Nanobody replacements against AlpA

The target is the prophage CP4-57 regulatory protein (AlpA) from Micromonosporaceae.

Target sequence: MTRIPLMAIGEIRGRLGVGETRARVIVKRPGFPEPVWELSTGRVWLADEVEAWIAANRPDVAEPAEGDAGQ

Starting nanobody sequence: QVQLVESGGGLVQAGGSLKVSCAASGRTISNYAMAWFRQAPGKEREFVSGISNDGETGYADSVKGRFTISRDNTKNTVSLQMDSLKPEDTAVYYCAAIRLDPYGDLDLLDVAYWGQGTQVTVSS

Structure prediction before any mutation:
């Protein structure tokens, strides 16, 4: 089974290589995808939408490799 | 371990309604976030709806206003009421259980438990 096609703020921080404060600013910018699901612990996004945003806005960190997502 | 079994799929006319259910065994799902995903032939599995352990819900834009997710922790089930069905809703529907980390965040880096799926077919 491949990974779940969702991301929370922790996965987004890791993908961007930024801290929590910076990630919170980034996810509120106009043009960042809307969350698909809001929980008491945070927000959840569609992974494909976040990856598309990264490809368009942060090509320096965009990676297609599945096995390297953890860093 | 958690075992998930979906039921309630079938053939329904466009505009009709159907309720799919996911019964969990092995452990209570009260500490899991539960979600429905679907996969149509030739397409990638996509998120449909989720419900957190404390009842907060999310819906893909394509189903908002038409689908309602609910959970019953005493029966160890999660259900998806699907109204105003369209042919594009045709897919295998999968239930998933998503672990929470010790801080209550969803653990989205690793494998969740998946059911085997139930087919929903919407004819025009």
């Amino acid at each position: 089974m491949t990974r779940i096609p969702l991301m929370a703020i922790g996965e987004i921080r890791g993908r961007l290589g930024v801290g929590e404060t910076r990630a919170r600013v980034i996810v509120k910018r106009p043009g960042f995808p809307e969350p698909v699901w809001e929980l008491s612990t945070g927000r959840v996004w569609l992974a494909d939408e976040v990856e598309a945003w990264i490809a368009a806005n942060r090509p320096d960190v965009a990676e297609p490799a599945e096995g390297d997502a953890g860093q | 371990q958690v075992q998930l079994v979906e039921s309630g799929g079938g053939l329904v006319q466009a505009g009709g309604s159907l309720k799919v259910s996911c019964a969990a065994s092995g452990r209570t799902i009260s500490n899991y976030a539960m979600a429905w995903f679907r996969q149509a032939p030739g397409k990638e599995r996509e998120f449909v709806s989720g419900i957190s352990n404390d009842g907060e819900t999310g819906y893909a834009d394509s189903v908002k206003g038409r689908f309602t997710i609910s959970r019953d922790n005493t029966k160890n089930t999660v259900s998806l009421q699907m109204d105003s069905l369209k042919p594009e809703d045709t897919a295998v529907y999968y239930c998933a259980a998503i672990r929470l980390d010790p801080y209550g965040d969803l653990d989205l880096l690793d494998v969740a438990y998946w059911g085997q799926g139930t087919q929903v077919t919407v004819s025009s």

All structures and binding effects described here are predicted by computation, and none is measured in a laboratory.

Trial 1 makes Gly50→Val in the binder's CDR2, and the variant is predicted to bind far worse than the starting design, which serves as the reference. Gly50 only grazes target Trp37, and with valine the binder cannot be placed reliably. A branched side chain probably does not fit so near the tryptophan.

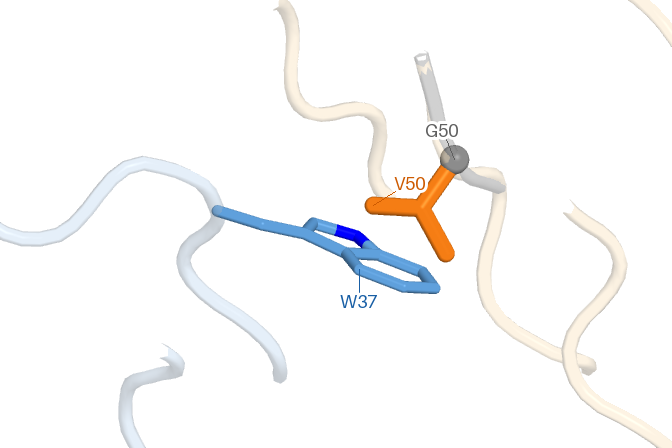
Gly50→Val is laid onto the earlier pose, with the old residue in gray, the new side chain in orange and target Trp37 in blue. In every panel, a dashed line is a polar contact in that particular model; a bond that most other predictions lack is treated as absent in the text.

In trial 2, Ser52→Asp in CDR2 gives a better predicted binder. Serine rests against target Leu39. Aspartate keeps that contact and adds hydrogen bonds to the backbone and side chain of target Ser40, while binder Asp54 also settles against Ser40. A carboxylate is a good hydrogen bond acceptor, which likely explains the gain. This design becomes the reference.

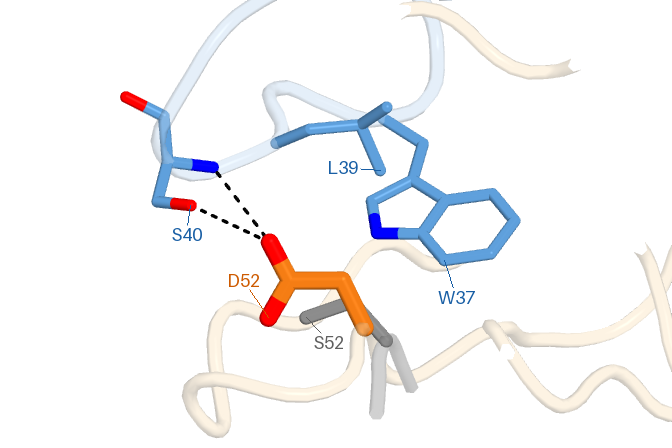
Ser52→Asp is shown with target Trp37, Leu39 and Ser40.

Trial 3, Gly58→Met in CDR2, is predicted to bind worse and is dropped. Glycine lies in light contact with target Val36 and Trp37, while the methionine variant has no dependable bound arrangement. There may be little room for a side chain beside this target strand.

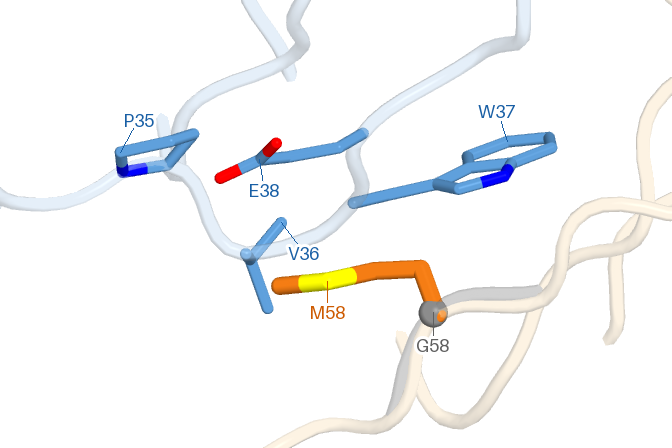
Gly58→Met is laid onto the earlier pose beside target Pro35, Val36, Trp37 and Glu38.

Trial 4 introduces Ala112→Trp in CDR3 and yields a poorer predicted binder. Neither residue touches the target consistently, so the effect seems to be indirect. Binder Ile98 gains contact with target Trp37, binder Leu106 trades target Trp37 and Val44 for Ala8, and binder Gly104 loses its backbone hydrogen bond to target Thr41. The bulky ring may rearrange the loop, and Ala112 stays.

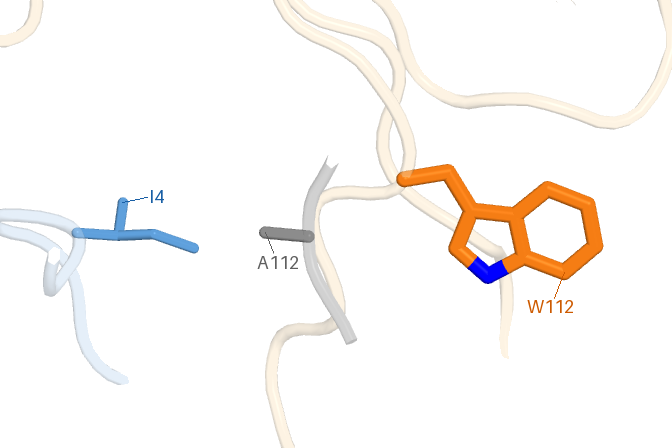
Ala112→Trp is shown with target Ile4.

With Ile51→Val in CDR2, trial 5 is predicted to bind about as well as the reference. Both residues merely brush target Trp37, so shortening the side chain changes little at the interface. Ile51 is retained.

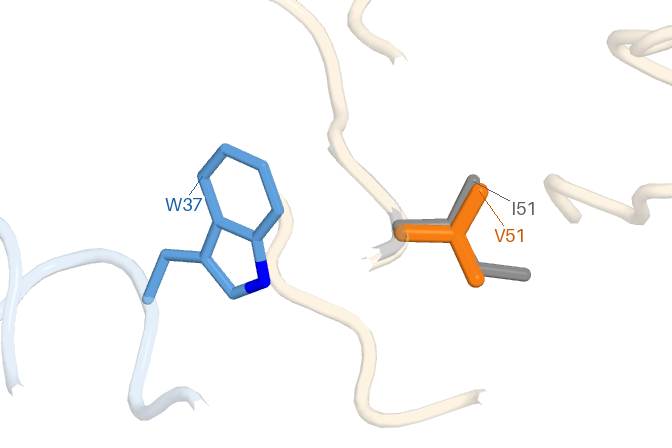
Ile51→Val is shown with target Trp37.

Trial 6 tests Gly58→Leu, a far poorer predicted binder that is not kept. The glancing contact with target Val36 and Trp37 gives way to an uncertain placement of the whole binder. As with methionine, crowding seems to outweigh any benefit from added hydrophobic surface.

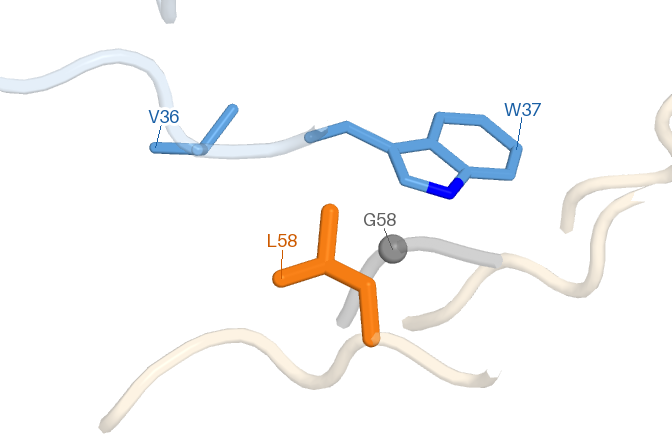
Gly58→Leu is shown with target Val36 and Trp37.

Trial 7 makes Asp52→Tyr, which is predicted to bind far worse. Aspartate touches target Leu39 and hydrogen bonds to Ser40, whereas tyrosine gives no trustworthy complex. Its large ring probably cannot reproduce the close polar fit of the short carboxylate. Asp52 stays.

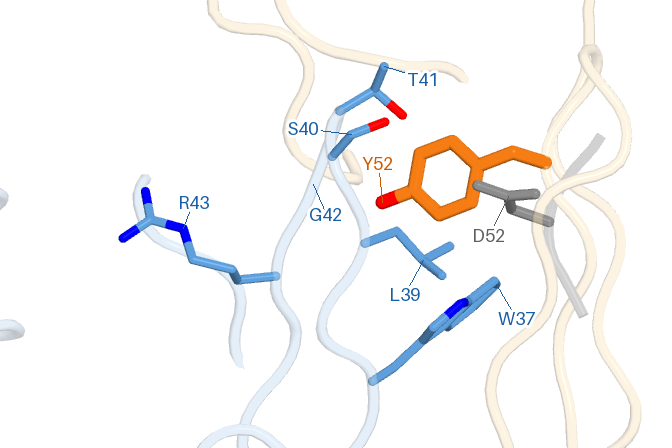
Asp52→Tyr is shown with target Trp37 and Leu39 through Arg43.

In trial 8, Gly58→Trp is predicted to bind far worse, leaving the reference unchanged. Where glycine skims target Val36 and Trp37, tryptophan leaves the binding geometry unresolved. This again suggests a tight space.

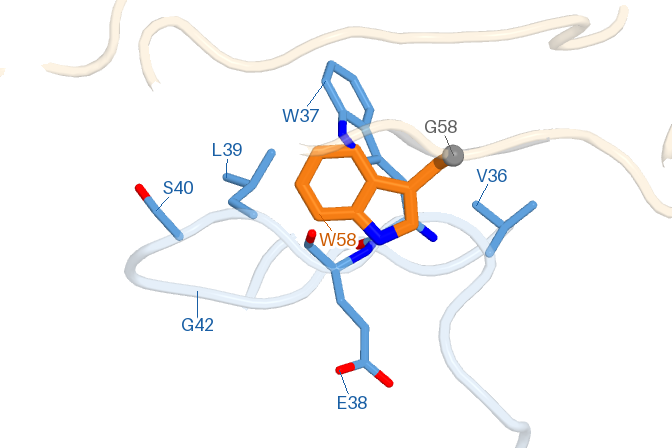
Gly58→Trp is laid onto the earlier pose beside target Val36 through Ser40 and Gly42.

Trial 9, Leu108→Pro in CDR3, produces a far poorer predicted binder. Leucine lies against target Ile4, Leu6, Met7, Ala8 and Glu11, and its backbone hydrogen bonds to Glu11. The proline variant cannot be positioned with confidence and is discarded. Proline lacks an amide hydrogen and restricts the backbone, either of which could disturb this loop.

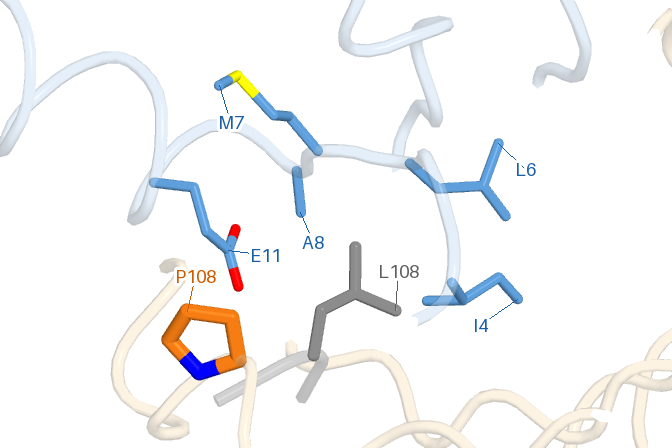
Leu108→Pro is shown with target Ile4, Leu6, Met7, Ala8 and Glu11.

Trial 10 makes Leu108→Gly and is predicted to bind worse. Glycine holds none of leucine's contacts steadily, and the binder shifts on the target. In the framework, Phe47 loses target Leu6 and Leu46, while Phe37 exchanges target Pro5 for Leu46. New contacts from binder Ala33 to target Leu39 and binder Ile98 to target Leu6 apparently do not compensate. Glycine may leave the loop too flexible, and it is not adopted.

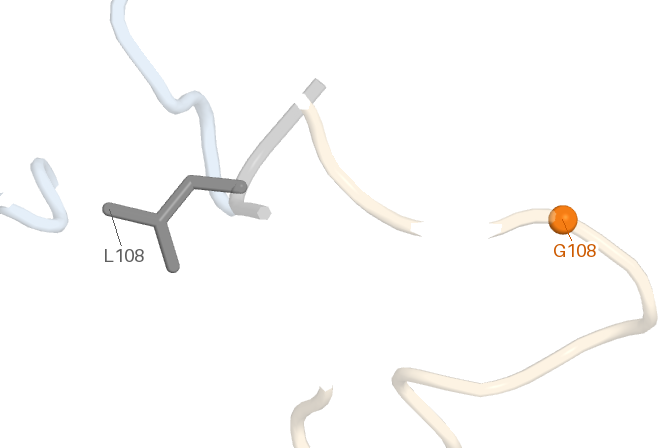
Leu108→Gly is shown with the old binder laid onto the new pose.

In trial 11, Glu56→Trp in CDR2 is predicted to bind better. Both residues make a backbone hydrogen bond to target Trp37 and lie against Leu39 and Ser40, so the contacts alone do not explain the gain. The indole ring may cover the hydrophobic Leu39 more favorably than a charged glutamate does. The reference now carries Ser52→Asp + Glu56→Trp.

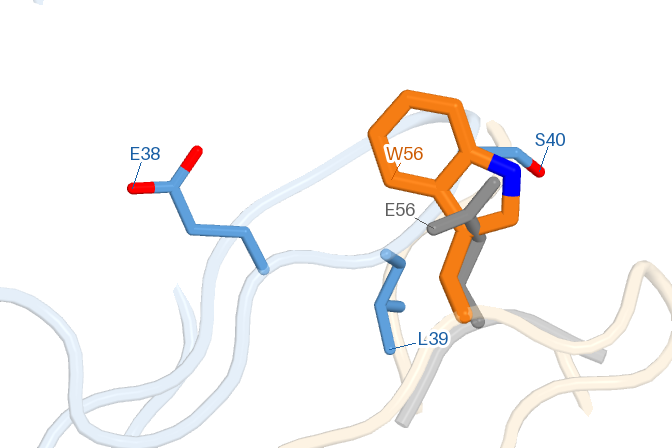
Glu56→Trp is shown with target Glu38, Leu39 and Ser40.

Trial 12 makes Leu108→Ser, and the result is a far better predicted binder. Serine gives up leucine's packing on target Ile4, Leu6, Met7, Ala8 and Glu11, keeping just a light touch on the last two. Elsewhere in CDR3, Ile98 gains target Trp37, and Leu106 leaves target Trp37 and Val44 for Ala8. Binder Leu106 also forms a hydrogen bond between its backbone and that of target Thr41, as binder Gly104 loses its bond to Thr41.

Serine may permit a favorable loop shape that proline forbids and glycine holds too loosely. That inference is tentative, since much of the same rearrangement accompanies the poorer result of trial 4, though without the new backbone bond. Ser108 joins the reference.

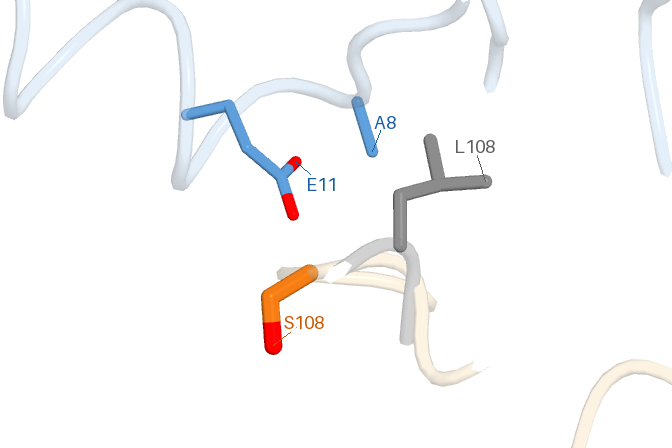
Leu108→Ser is shown near target Ala8 and Glu11, with the old binder laid onto the new pose.

Trial 13, Tyr59→Lys in CDR2, leaves predicted binding about the same. Tyr59 has a backbone hydrogen bond with target Val36 in the starting design, but in the current reference it only grazes that residue, as does lysine. Neither side chain appears to contribute much, and tyrosine stays.

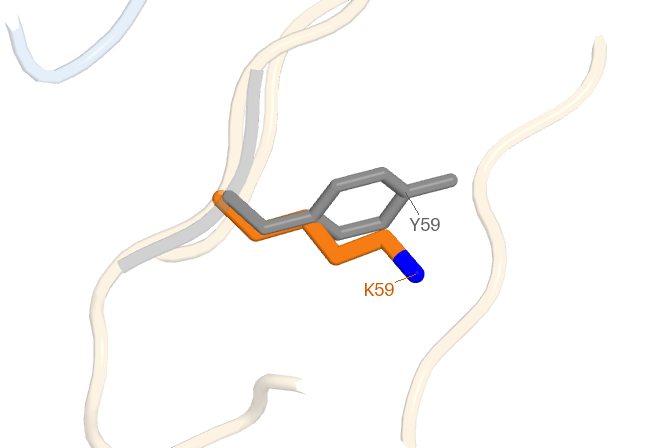
Tyr59→Lys is shown in close-up.

In trial 14, Asp52→Gly is predicted to bind worse. Glycine loses the hydrogen bonds to target Ser40 and has only faint contact with Trp37 and Leu39. Binder Asp54 picks up a bond to the Ser40 backbone, but binder Leu106 loses target Leu39. The result supports a direct role for the Asp52 side chain, which is kept.

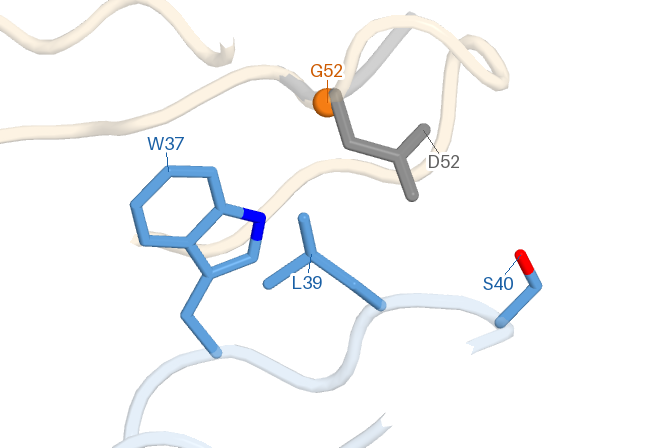
Asp52→Gly is shown with target Trp37, Leu39 and Ser40.

Trial 15 introduces Leu109→Tyr in CDR3 and gives a far poorer predicted binder. Leu109, which packs only against target Glu11 in the starting design, now sits among target Leu6, Met7, Ala8 and Val44, with a backbone hydrogen bond to Glu11. Tyrosine retains only that bond and the Val44 contact. Binder Ala35 also loses target Trp37, and binder Leu106 loses target Ala8. The longer, polar-tipped ring seems ill suited to this hydrophobic patch, and leucine stays.

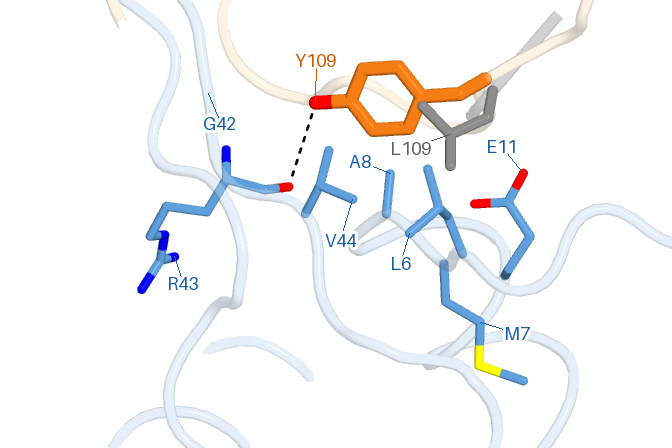
Leu109→Tyr is shown with target Leu6 through Ala8, Glu11 and Gly42 through Val44.

With Met34→Val in CDR1, trial 16 is a roughly equal predicted binder and is not carried forward. Either residue makes only marginal contact with target Trp37. This position usually points into the nanobody core, which would fit its small influence on the interface.

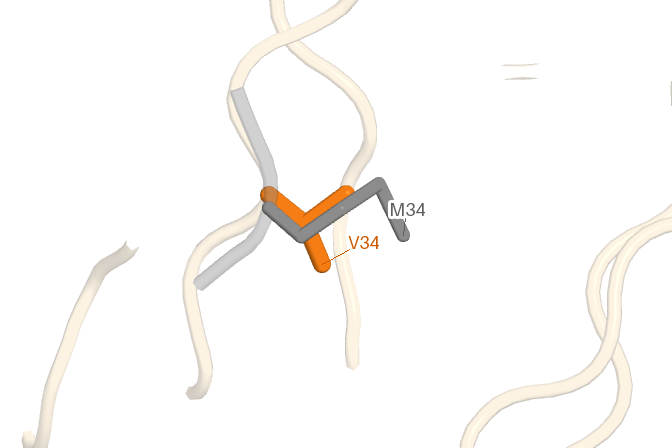
Met34→Val is shown in close-up.

Trial 17 tests Leu109→Trp, which is predicted to bind far worse. Tryptophan keeps target Leu6, Val44 and the backbone bond to Glu11, and reaches Ile4 and Trp37, but it gives up Met7 and Ala8. Binder Ile98 also loses target Trp37. Together with the tyrosine result, this suggests that leucine's shape matters more than added bulk. The reference is unchanged.

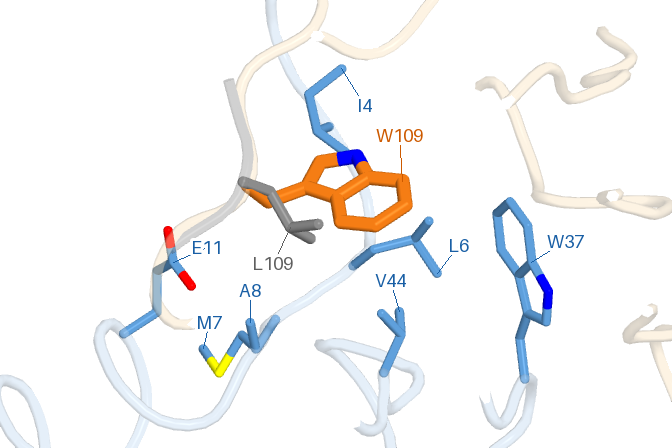
Leu109→Trp is shown with target Ile4, Leu6 through Ala8, Glu11, Trp37 and Val44.

Trial 18 repeats Gly58→Leu on the current reference, and it is a far poorer predicted binder. Glycine still lies lightly against target Val36 and Trp37, and leucine again yields no reliable complex. The replacements adopted since trial 6 apparently open no room here, so Gly58 stays.

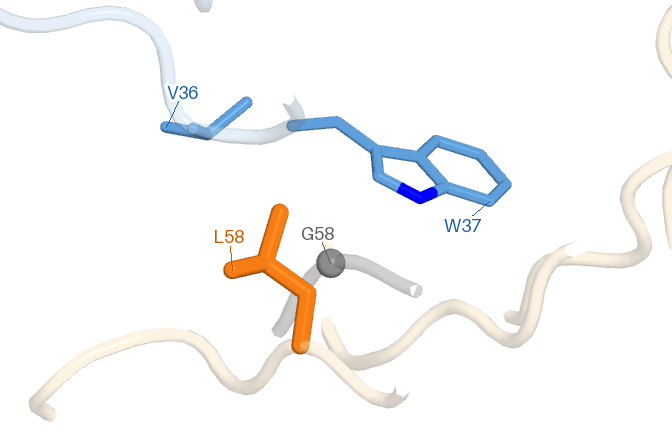
Gly58→Leu is shown beside target Val36 and Trp37.

The best design overall is that of trial 12, carrying Ser52→Asp + Glu56→Trp + Leu108→Ser. It is predicted to bind far better than the starting design, and its interface is modelled with confidence.

Final nanobody sequence: QVQLVESGGGLVQAGGSLKVSCAASGRTISNYAMAWFRQAPGKEREFVSGIDNDGWTGYADSVKGRFTISRDNTKNTVSLQMDSLKPEDTAVYYCAAIRLDPYGDLDSLDVAYWGQGTQVTVSS

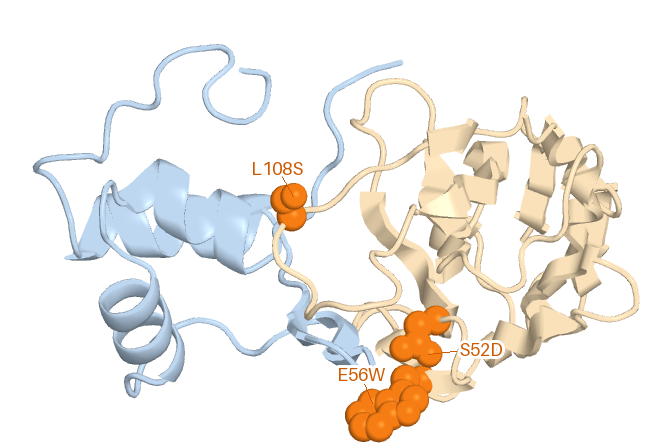
The whole final complex is shown with the target in pale blue, the binder in pale orange and the side chains that differ from the start as orange spheres.

The predictions favor a binder that covers this target's hydrophobic surface with well-fitted side chains and hydrogen bonds to its edges. Binder Ala33, Ala35, Phe47 and Ile98 surround target Trp37, and framework Phe37 and Phe47 between them cover target Pro5, Leu6, Val36 and Leu46. In CDR3, Leu106 pairs its backbone with target Thr41, while Asp107 does so with target Gly10 and forms a salt bridge with target Arg13. None of these binder positions is varied, so their roles rest on modelled contacts alone.

Among the binder positions tested, the predictions favor a short hydrogen bond acceptor, aspartate, at 52 for target Ser40, and tryptophan over glutamate at 56 beside target Leu39. They favor the small, polar serine at 108, even though leucine touches more of the target, and the aliphatic leucine at 109 against target Leu6, Met7, Ala8 and Val44. Glycine is preferred at 50 and 58, where every larger residue tried is predicted to bind worse. The predictions also argue against tyrosine or glycine at 52, proline or glycine at 108, large aromatic rings at 109 and tryptophan at 112, while the replacements tried at 34, 51 and 59 make little difference.